User: The target is the Toprim domain of YbjD, an uncharacterized Escherichia coli protein.

Target sequence: RCWLLVEGETETWVINELARQCGHHFDAEGIKVIEFAQSGLKPLVKFARRMGIEWHVLVDGDEAGKKYAATVRSLLNNDREAEREHLTALP

Starting minibinder sequence: GLLEELDRAEEKLIKLVKEEGVDDEDIQEFAEYILSVKIPAAKRSRSAKKIRSAIELVEAFIEAVRELN

Predicted structure:
Amino acid sequence: RCWLLVEGETETWVINELARQCGHHFDAEGIKVIEFAQSGLKPLVKFARRMGIEWHVLVDGDEAGKKYAATVRSLLNNDREAEREHLTALP
Amino acid sequence: GLLEELDRAEEKLIKLVKEEGVDDEDIQEFAEYILSVKIPAAKRSRSAKKIRSAIELVEAFIEAVRELN
């Protein structure tokens, strides 16, 4: 079971469309797309870690996305290996 | 409708947290976020998409907590 964490509905639509174009459907593959909104990212990541759920955060390359990326890096104690496993910035 | 579905999901979340004796700090913190931030914001928005997103988050929380036991 894996949680793919995105900020909002626009990102949800984009990432589902990209998966479909690659021949994938997240639900069928056991991946749940979850929207975190501005204030939900930290509690959501802490919860997924506590529950032993595989998780990954997708952020945009804009200023808001950079702030969310910084939040994830802080939660990972700036571990570069963990960052590669848990954080992706979209172009 | 979606508001009634959200209310039912909220009730399930509340029962789960109280009845399962969940005292974990991270679980309680996320439950508080959902109940005090996510759900009220979705209701104020009057947006079907935001209300559905809240329902899905509540259901994901419930699923994860139930799999602990």

All structures and outcomes here are computed predictions, not measurements.

If K38A+L68R were the only difference from the starting design, would predicted binding remain the same?

Model: No, it is predicted to decrease sharply, so the starting design remains the parent, the best design so far. Binder Lys38 grazes target Glu35, and binder Leu68 rests against target Met51. The variant cannot be placed reliably. Losing a positive charge near glutamate or adding one beside methionine could be responsible, but this trial cannot separate them.

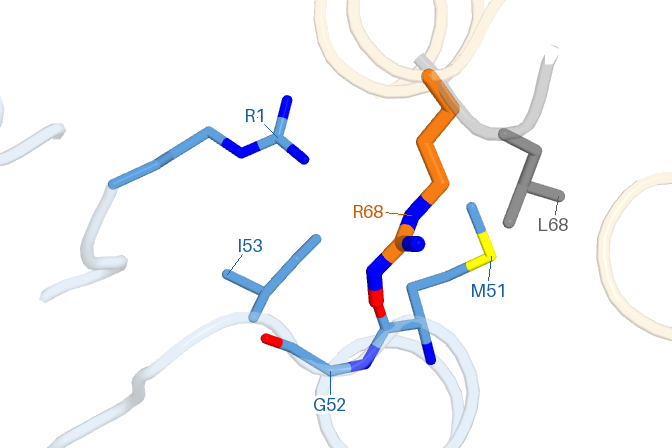
L68R near target Arg1, Met51, Gly52 and Ile53, with the old side chain gray, the new one orange and target residues blue. Throughout, dashed lines are the polar contacts of just the one model drawn; the text counts only contacts that most of the models share.

User: Does the K49H+E56N variant bind the target less well than the parent?

Model: No, it is predicted to bind better and becomes the parent. Binder Lys49 lies against target Glu9; histidine keeps that contact and also touches and hydrogen-bonds to target Glu35. Binder Glu56 has no steady partner, whereas asparagine hydrogen-bonds to the backbone of target Val33. Either bond may help, although binder Asp26, Ile27 and Tyr33 lose packing against target Lys46, Phe47 and Gly40, respectively.

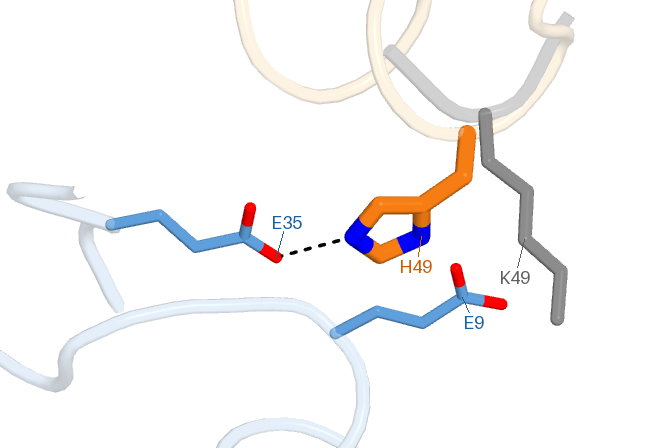
K49H with target Glu9 and Glu35.

User: Does E29D sacrifice binding strength?

Model: No, predicted strength is roughly preserved, and the parent stays. Binder Glu29 forms a salt bridge with target Lys46, which the shorter aspartate loses. Elsewhere, binder Glu67 gains packing against target Arg1. The bridge appears dispensable.

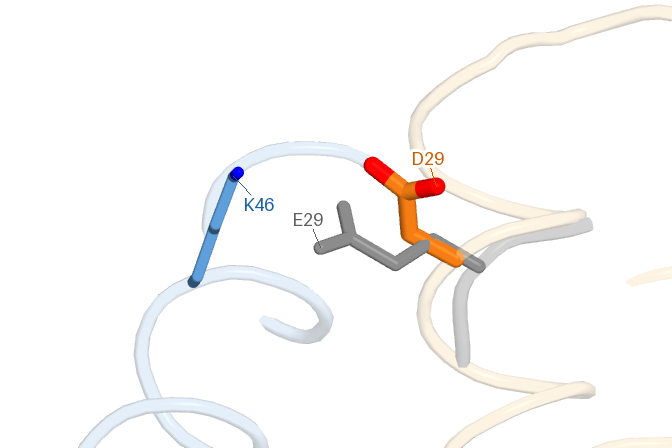
E29D with target Lys46.

User: If V37P+V65L were the only difference from the parent, would binding remain the same?

Model: No, it is predicted to fall steeply, and neither edit is kept. Binder Val37 has no steady target contact, while binder Val65 brushes target Phe47 and Met51. No dependable bound arrangement emerges. Proline may disrupt the binder's second helix, or the larger leucine may crowd the interface.

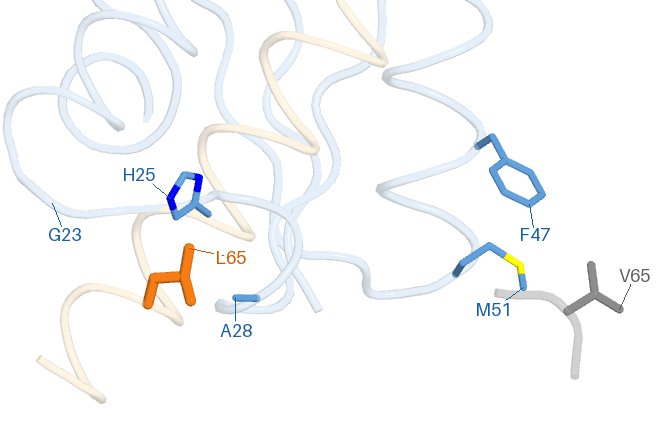
V65L, overlaid on the parent's pose, with target Gly23, His25, Ala28, Phe47 and Met51.

User: Does the E32N variant bind less well than the parent?

Model: No, it is expected to bind about as well, and the parent is unchanged. Neither side chain at this site in the binder's second helix steadily touches the target, which probably explains why removing the charge matters little.

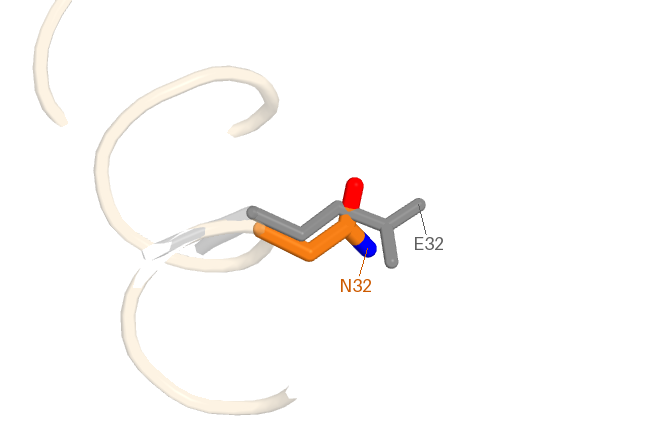
E32N, with no target residue close enough to draw.

User: Does F30M sacrifice binding strength?

Model: No, predicted strength improves, and the edit is carried forward. In the second helix, binder Met30 meets the same target residues as phenylalanine: Pro43, Leu44 and Phe47. Binder Ile27 regains target Phe47, while binder Tyr33 regains target Gly40 and hydrogen-bonds to the backbone of target Ala37. A slimmer, flexible hydrophobic side chain may let its neighbors settle closer.

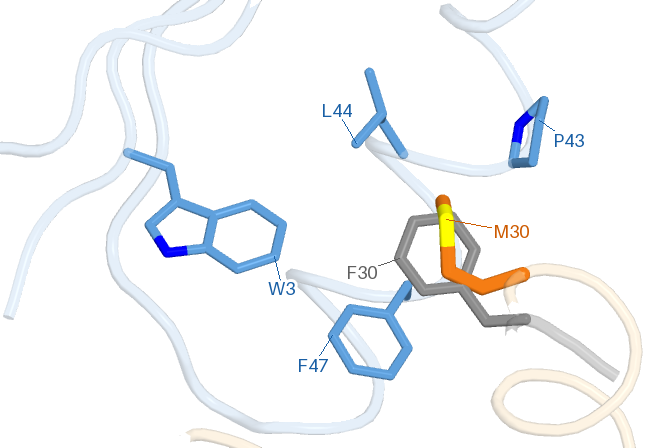
F30M with target Trp3, Pro43, Leu44 and Phe47.

User: With F61K as the only difference, would binding remain the same?

Model: No, the prediction is a large decrease, so the parent stays. Binder Phe61, in the third helix, presses against target Phe47. With lysine there is no convincing docked structure, plausibly because a charge sits poorly on this nonpolar surface.

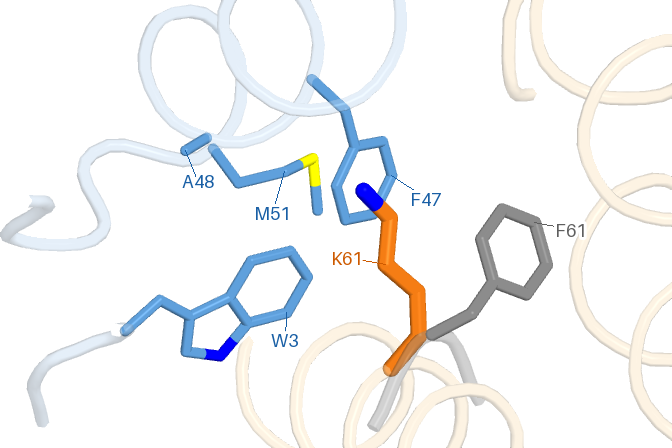
F61K, overlaid on the parent's pose, with target Trp3, Phe47, Ala48 and Met51.

User: Does the L16V+V37P variant bind less well than the parent?

Model: Yes, far less well in the prediction, and it is set aside. Binder Leu16, in the first helix, has no steady target contact, while binder Val37 now touches target Gln38. The variant has no reliable placement. Both trials containing V37P fare badly, suggesting helix disruption, since proline lacks the backbone hydrogen that helices use for bonding. Neither trial isolates it, however.

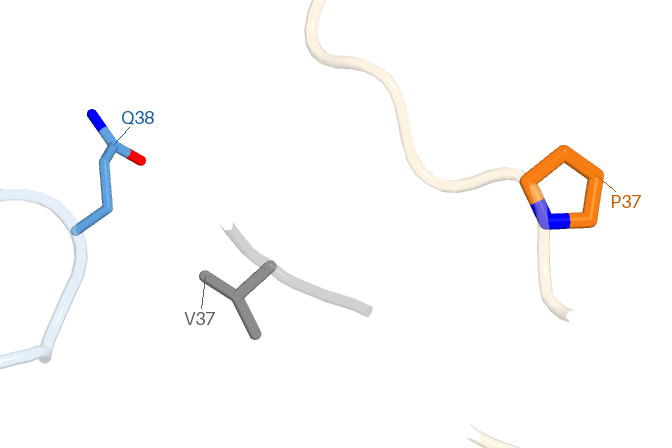
V37P, overlaid on the parent's pose, with target Gln38.

User: Does I27M sacrifice binding strength?

Model: No, modelled strength is about the same, and the parent keeps Ile27. Both side chains reach from the second helix to target Phe47 and Met51, suggesting that hydrophobic character matters more here than exact shape.

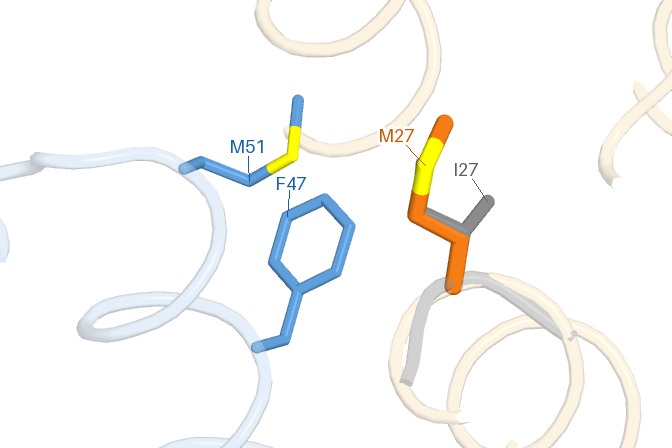
I27M with target Phe47 and Met51.

User: If D24E+I27L+E29R+L68Q were the only difference, would binding remain the same?

Model: Yes, it is predicted to stay about level, so the parent stands. In the binder's loop, Glu24 retains aspartate's packing and salt bridge with target Arg50. Binder Leu27 still meets target Phe47 and Met51, and binder Gln68 still touches that methionine. Binder Arg29 loses the bridge to target Lys46, again suggesting that it is optional.

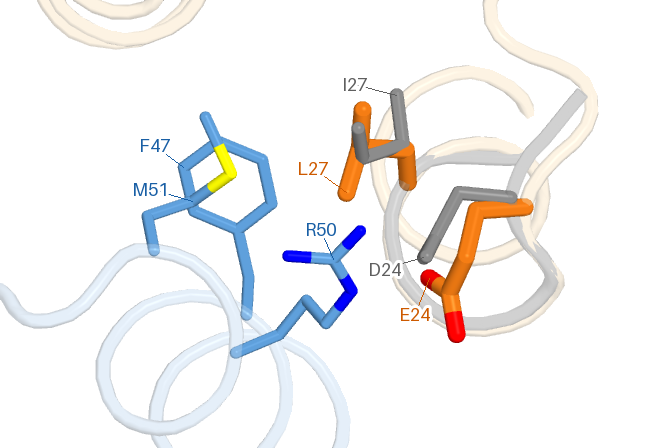
I27L and D24E with target Phe47, Arg50 and Met51.

User: Does the L57Y+F61W+A64Y+V65W variant bind less well than the parent?

Model: Yes, predicted binding is much weaker, and the edits are dropped. Binder Leu57 skims target Ile34 and Leu44, while binder Phe61, Ala64 and Val65 gather around target Phe47. The variant yields no trustworthy complex. So many enlarged side chains probably overcrowd this face of the third helix, though no single edit can be blamed.

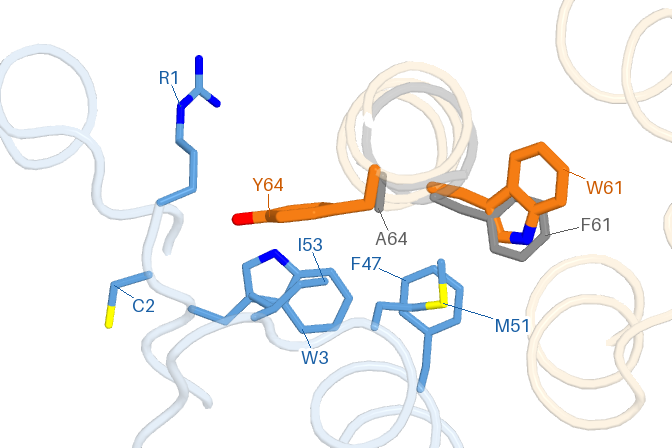
A64Y and F61W with target Arg1, Cys2, Trp3, Phe47, Met51 and Ile53.

User: Does F61L sacrifice binding strength?

Model: Yes, a great deal of predicted strength is lost, so the parent keeps Phe61. Leucine still touches target Phe47, but binder Tyr33 loses its hydrogen bond to the backbone of target Ala37. These contacts hardly explain so large a drop. Leucine may be a poor substitute for a broad aromatic face.

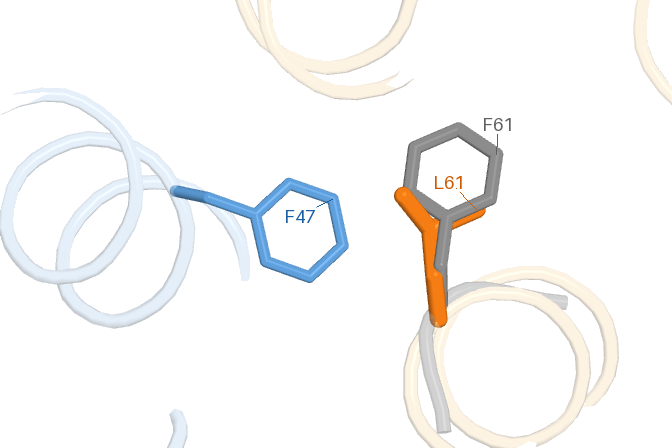
F61L with target Phe47.

User: With only E63Y+A64F changed, would binding remain the same?

Model: No, it is expected to decrease greatly, and the parent stays. Binder Glu63 lies against target Arg1 and forms salt bridges with it and target Lys32; binder Ala64 touches target Phe47. The variant's position is uncertain. Tyrosine removes the complementary charge and phenylalanine adds bulk, and either could be costly.

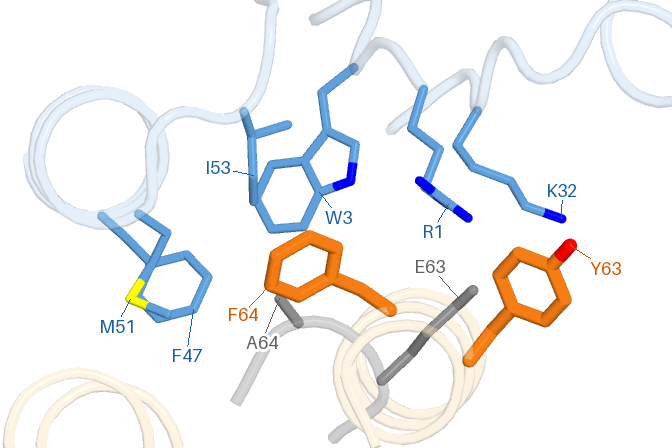
A64F and E63Y with target Arg1, Trp3, Lys32, Phe47, Met51 and Ile53.

User: Does the D26E+Y33H+V37R+L57D variant bind less well than the parent?

Model: Yes, it is predicted to bind far less well and is not kept. Binder Tyr33 hydrogen-bonds to the backbone of target Ala37 and covers target Ser39, Gly40 and Pro43; histidine merely brushes the serine and glycine. Binder Glu26 keeps target Arg50 but loses target Lys46, and binder Arg37 loses target Gln38. Binder Asp57 grazes target Ile34 and Glu35, where leucine grazes Ile34 and Leu44, bringing like charges together.

Binder Ile27 also loses target Phe47, and binder Ser53 loses its hydrogen bond to target Glu35. The losses are too widespread to assign to one edit.

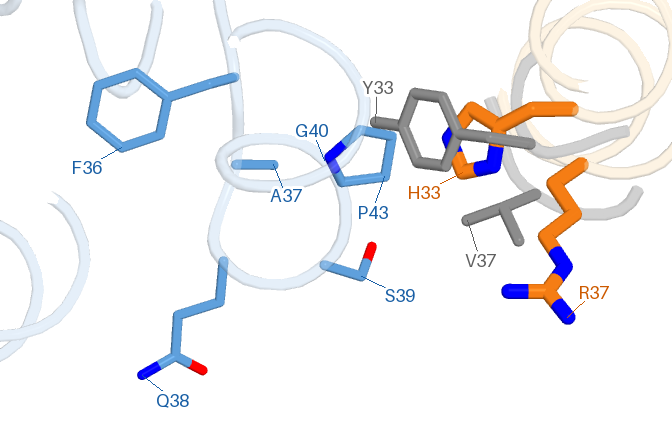
Y33H and V37R with target Phe36, Ala37, Gln38, Ser39, Gly40 and Pro43.

User: Does M30Q+E67A sacrifice binding strength?

Model: Yes, computed strength falls sharply, leaving the parent in place. Binder Gln30 keeps target Phe47 but loses methionine's contacts with target Pro43 and Leu44. Binder Ala67 gives up a faint touch on target Arg1. Among other shifts, binder Asp26 gains a salt bridge to target Arg50, while binder Glu29 loses its bridge and binder Tyr33 its backbone hydrogen bond. A polar amide may suit the hydrophobic patch poorly, though E67A could contribute.

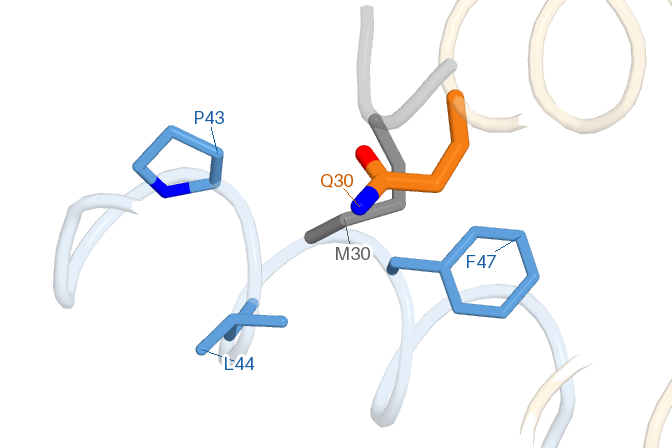
M30Q with target Pro43, Leu44 and Phe47.

User: If F61W were the only difference, would binding remain the same?

Model: Yes, predicted binding is about the same, and the parent is retained. Tryptophan rests against target Phe47 as phenylalanine does. Alongside the lysine and leucine results, this suggests that binder position 61 needs an aromatic ring.

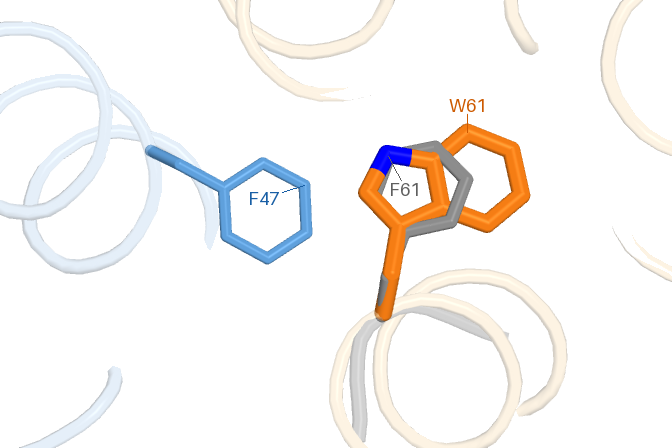
F61W with target Phe47.

User: Does the E4R variant bind less well than the parent?

Model: No, it is modelled to bind about as well, and the parent stays. Neither residue at this site in the binder's first helix has a steady target partner, so the charge reversal probably has little to disturb.

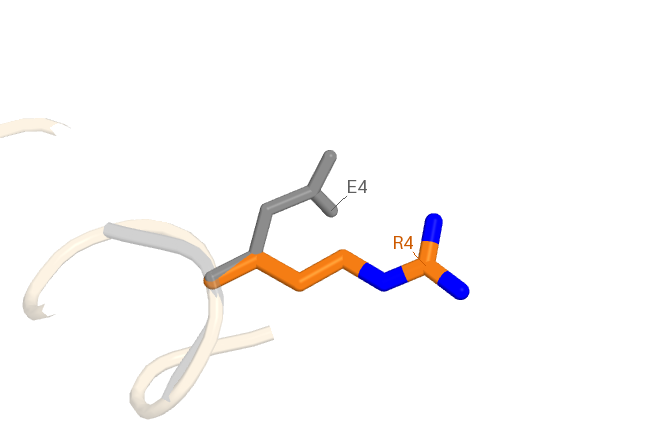
E4R, with no target residue near enough to show.

User: Does M30A+S36N+I51L+A64P sacrifice binding strength?

Model: No, predicted strength improves, and this variant becomes the parent. Binder Ala64 touches only target Phe47, whereas proline also reaches target Arg1, Met51 and Ile53. Binder Ala30 keeps target Phe47 but gives up target Pro43 and Leu44, and binder Tyr33 picks up that leucine. Binder positions 36 and 51 have no steady target contact before or after. Binder Asp26 gains a salt bridge with target Lys46, while binder Glu63 loses its bridge with target Lys32.

Proline's compact ring may fill the nonpolar patch well enough to offset its usual cost in a helix, but no edit is tested alone.

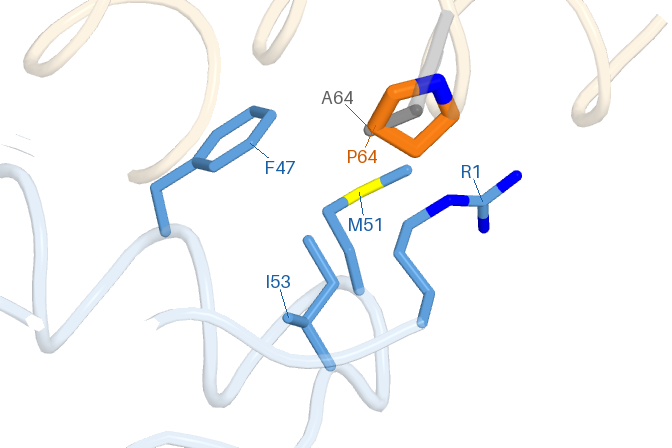
A64P with target Arg1, Phe47, Met51 and Ile53.

User: Which design is best overall?

Model: The one carrying M30A+S36N+I51L+A64P on top of K49H+E56N, with alanine superseding the earlier F30M edit. It is predicted to bind far better than the start, with a confidently modelled interface.

Final sequence: GLLEELDRAEEKLIKLVKEEGVDDEDIQEAAEYILNVKIPAAKRSRSAHKLRSAINLVEAFIEPVRELN

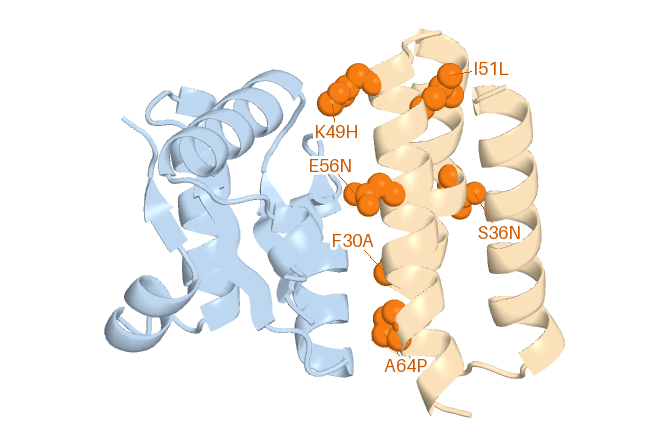
The whole final complex, with the target pale blue, the binder pale orange and side chains that differ from the start as orange spheres.

User: What does this target want from a binder?

Model: The predictions favor a snug nonpolar surface around target Phe47 and Met51, supplied by the binder's second and third helices. On the binder, that means an aromatic ring at 61 and a hydrophobic side chain at 27, where isoleucine, methionine and leucine all serve. Binder position 30 appears to prefer something nonpolar and slimmer than phenylalanine. The best design keeps binder positions 64 and 65 compact, with proline and valine.

Around this core, the favored design uses binder Tyr33 and Asn56 to hydrogen-bond to the target backbone, and binder His49 and Ser53 to hydrogen-bond to target Glu35. Acidic binder residues face target Arg1, Lys46 and Arg50, although the bridge from binder Glu29 seems optional.

The predictions argue most directly against lysine or leucine at binder position 61. With less certainty, because the edits come in combinations, they also disfavor binders with proline at 37, glutamine at 30, histidine at 33, aspartate at 57, or bulky aromatics at 64 and 65.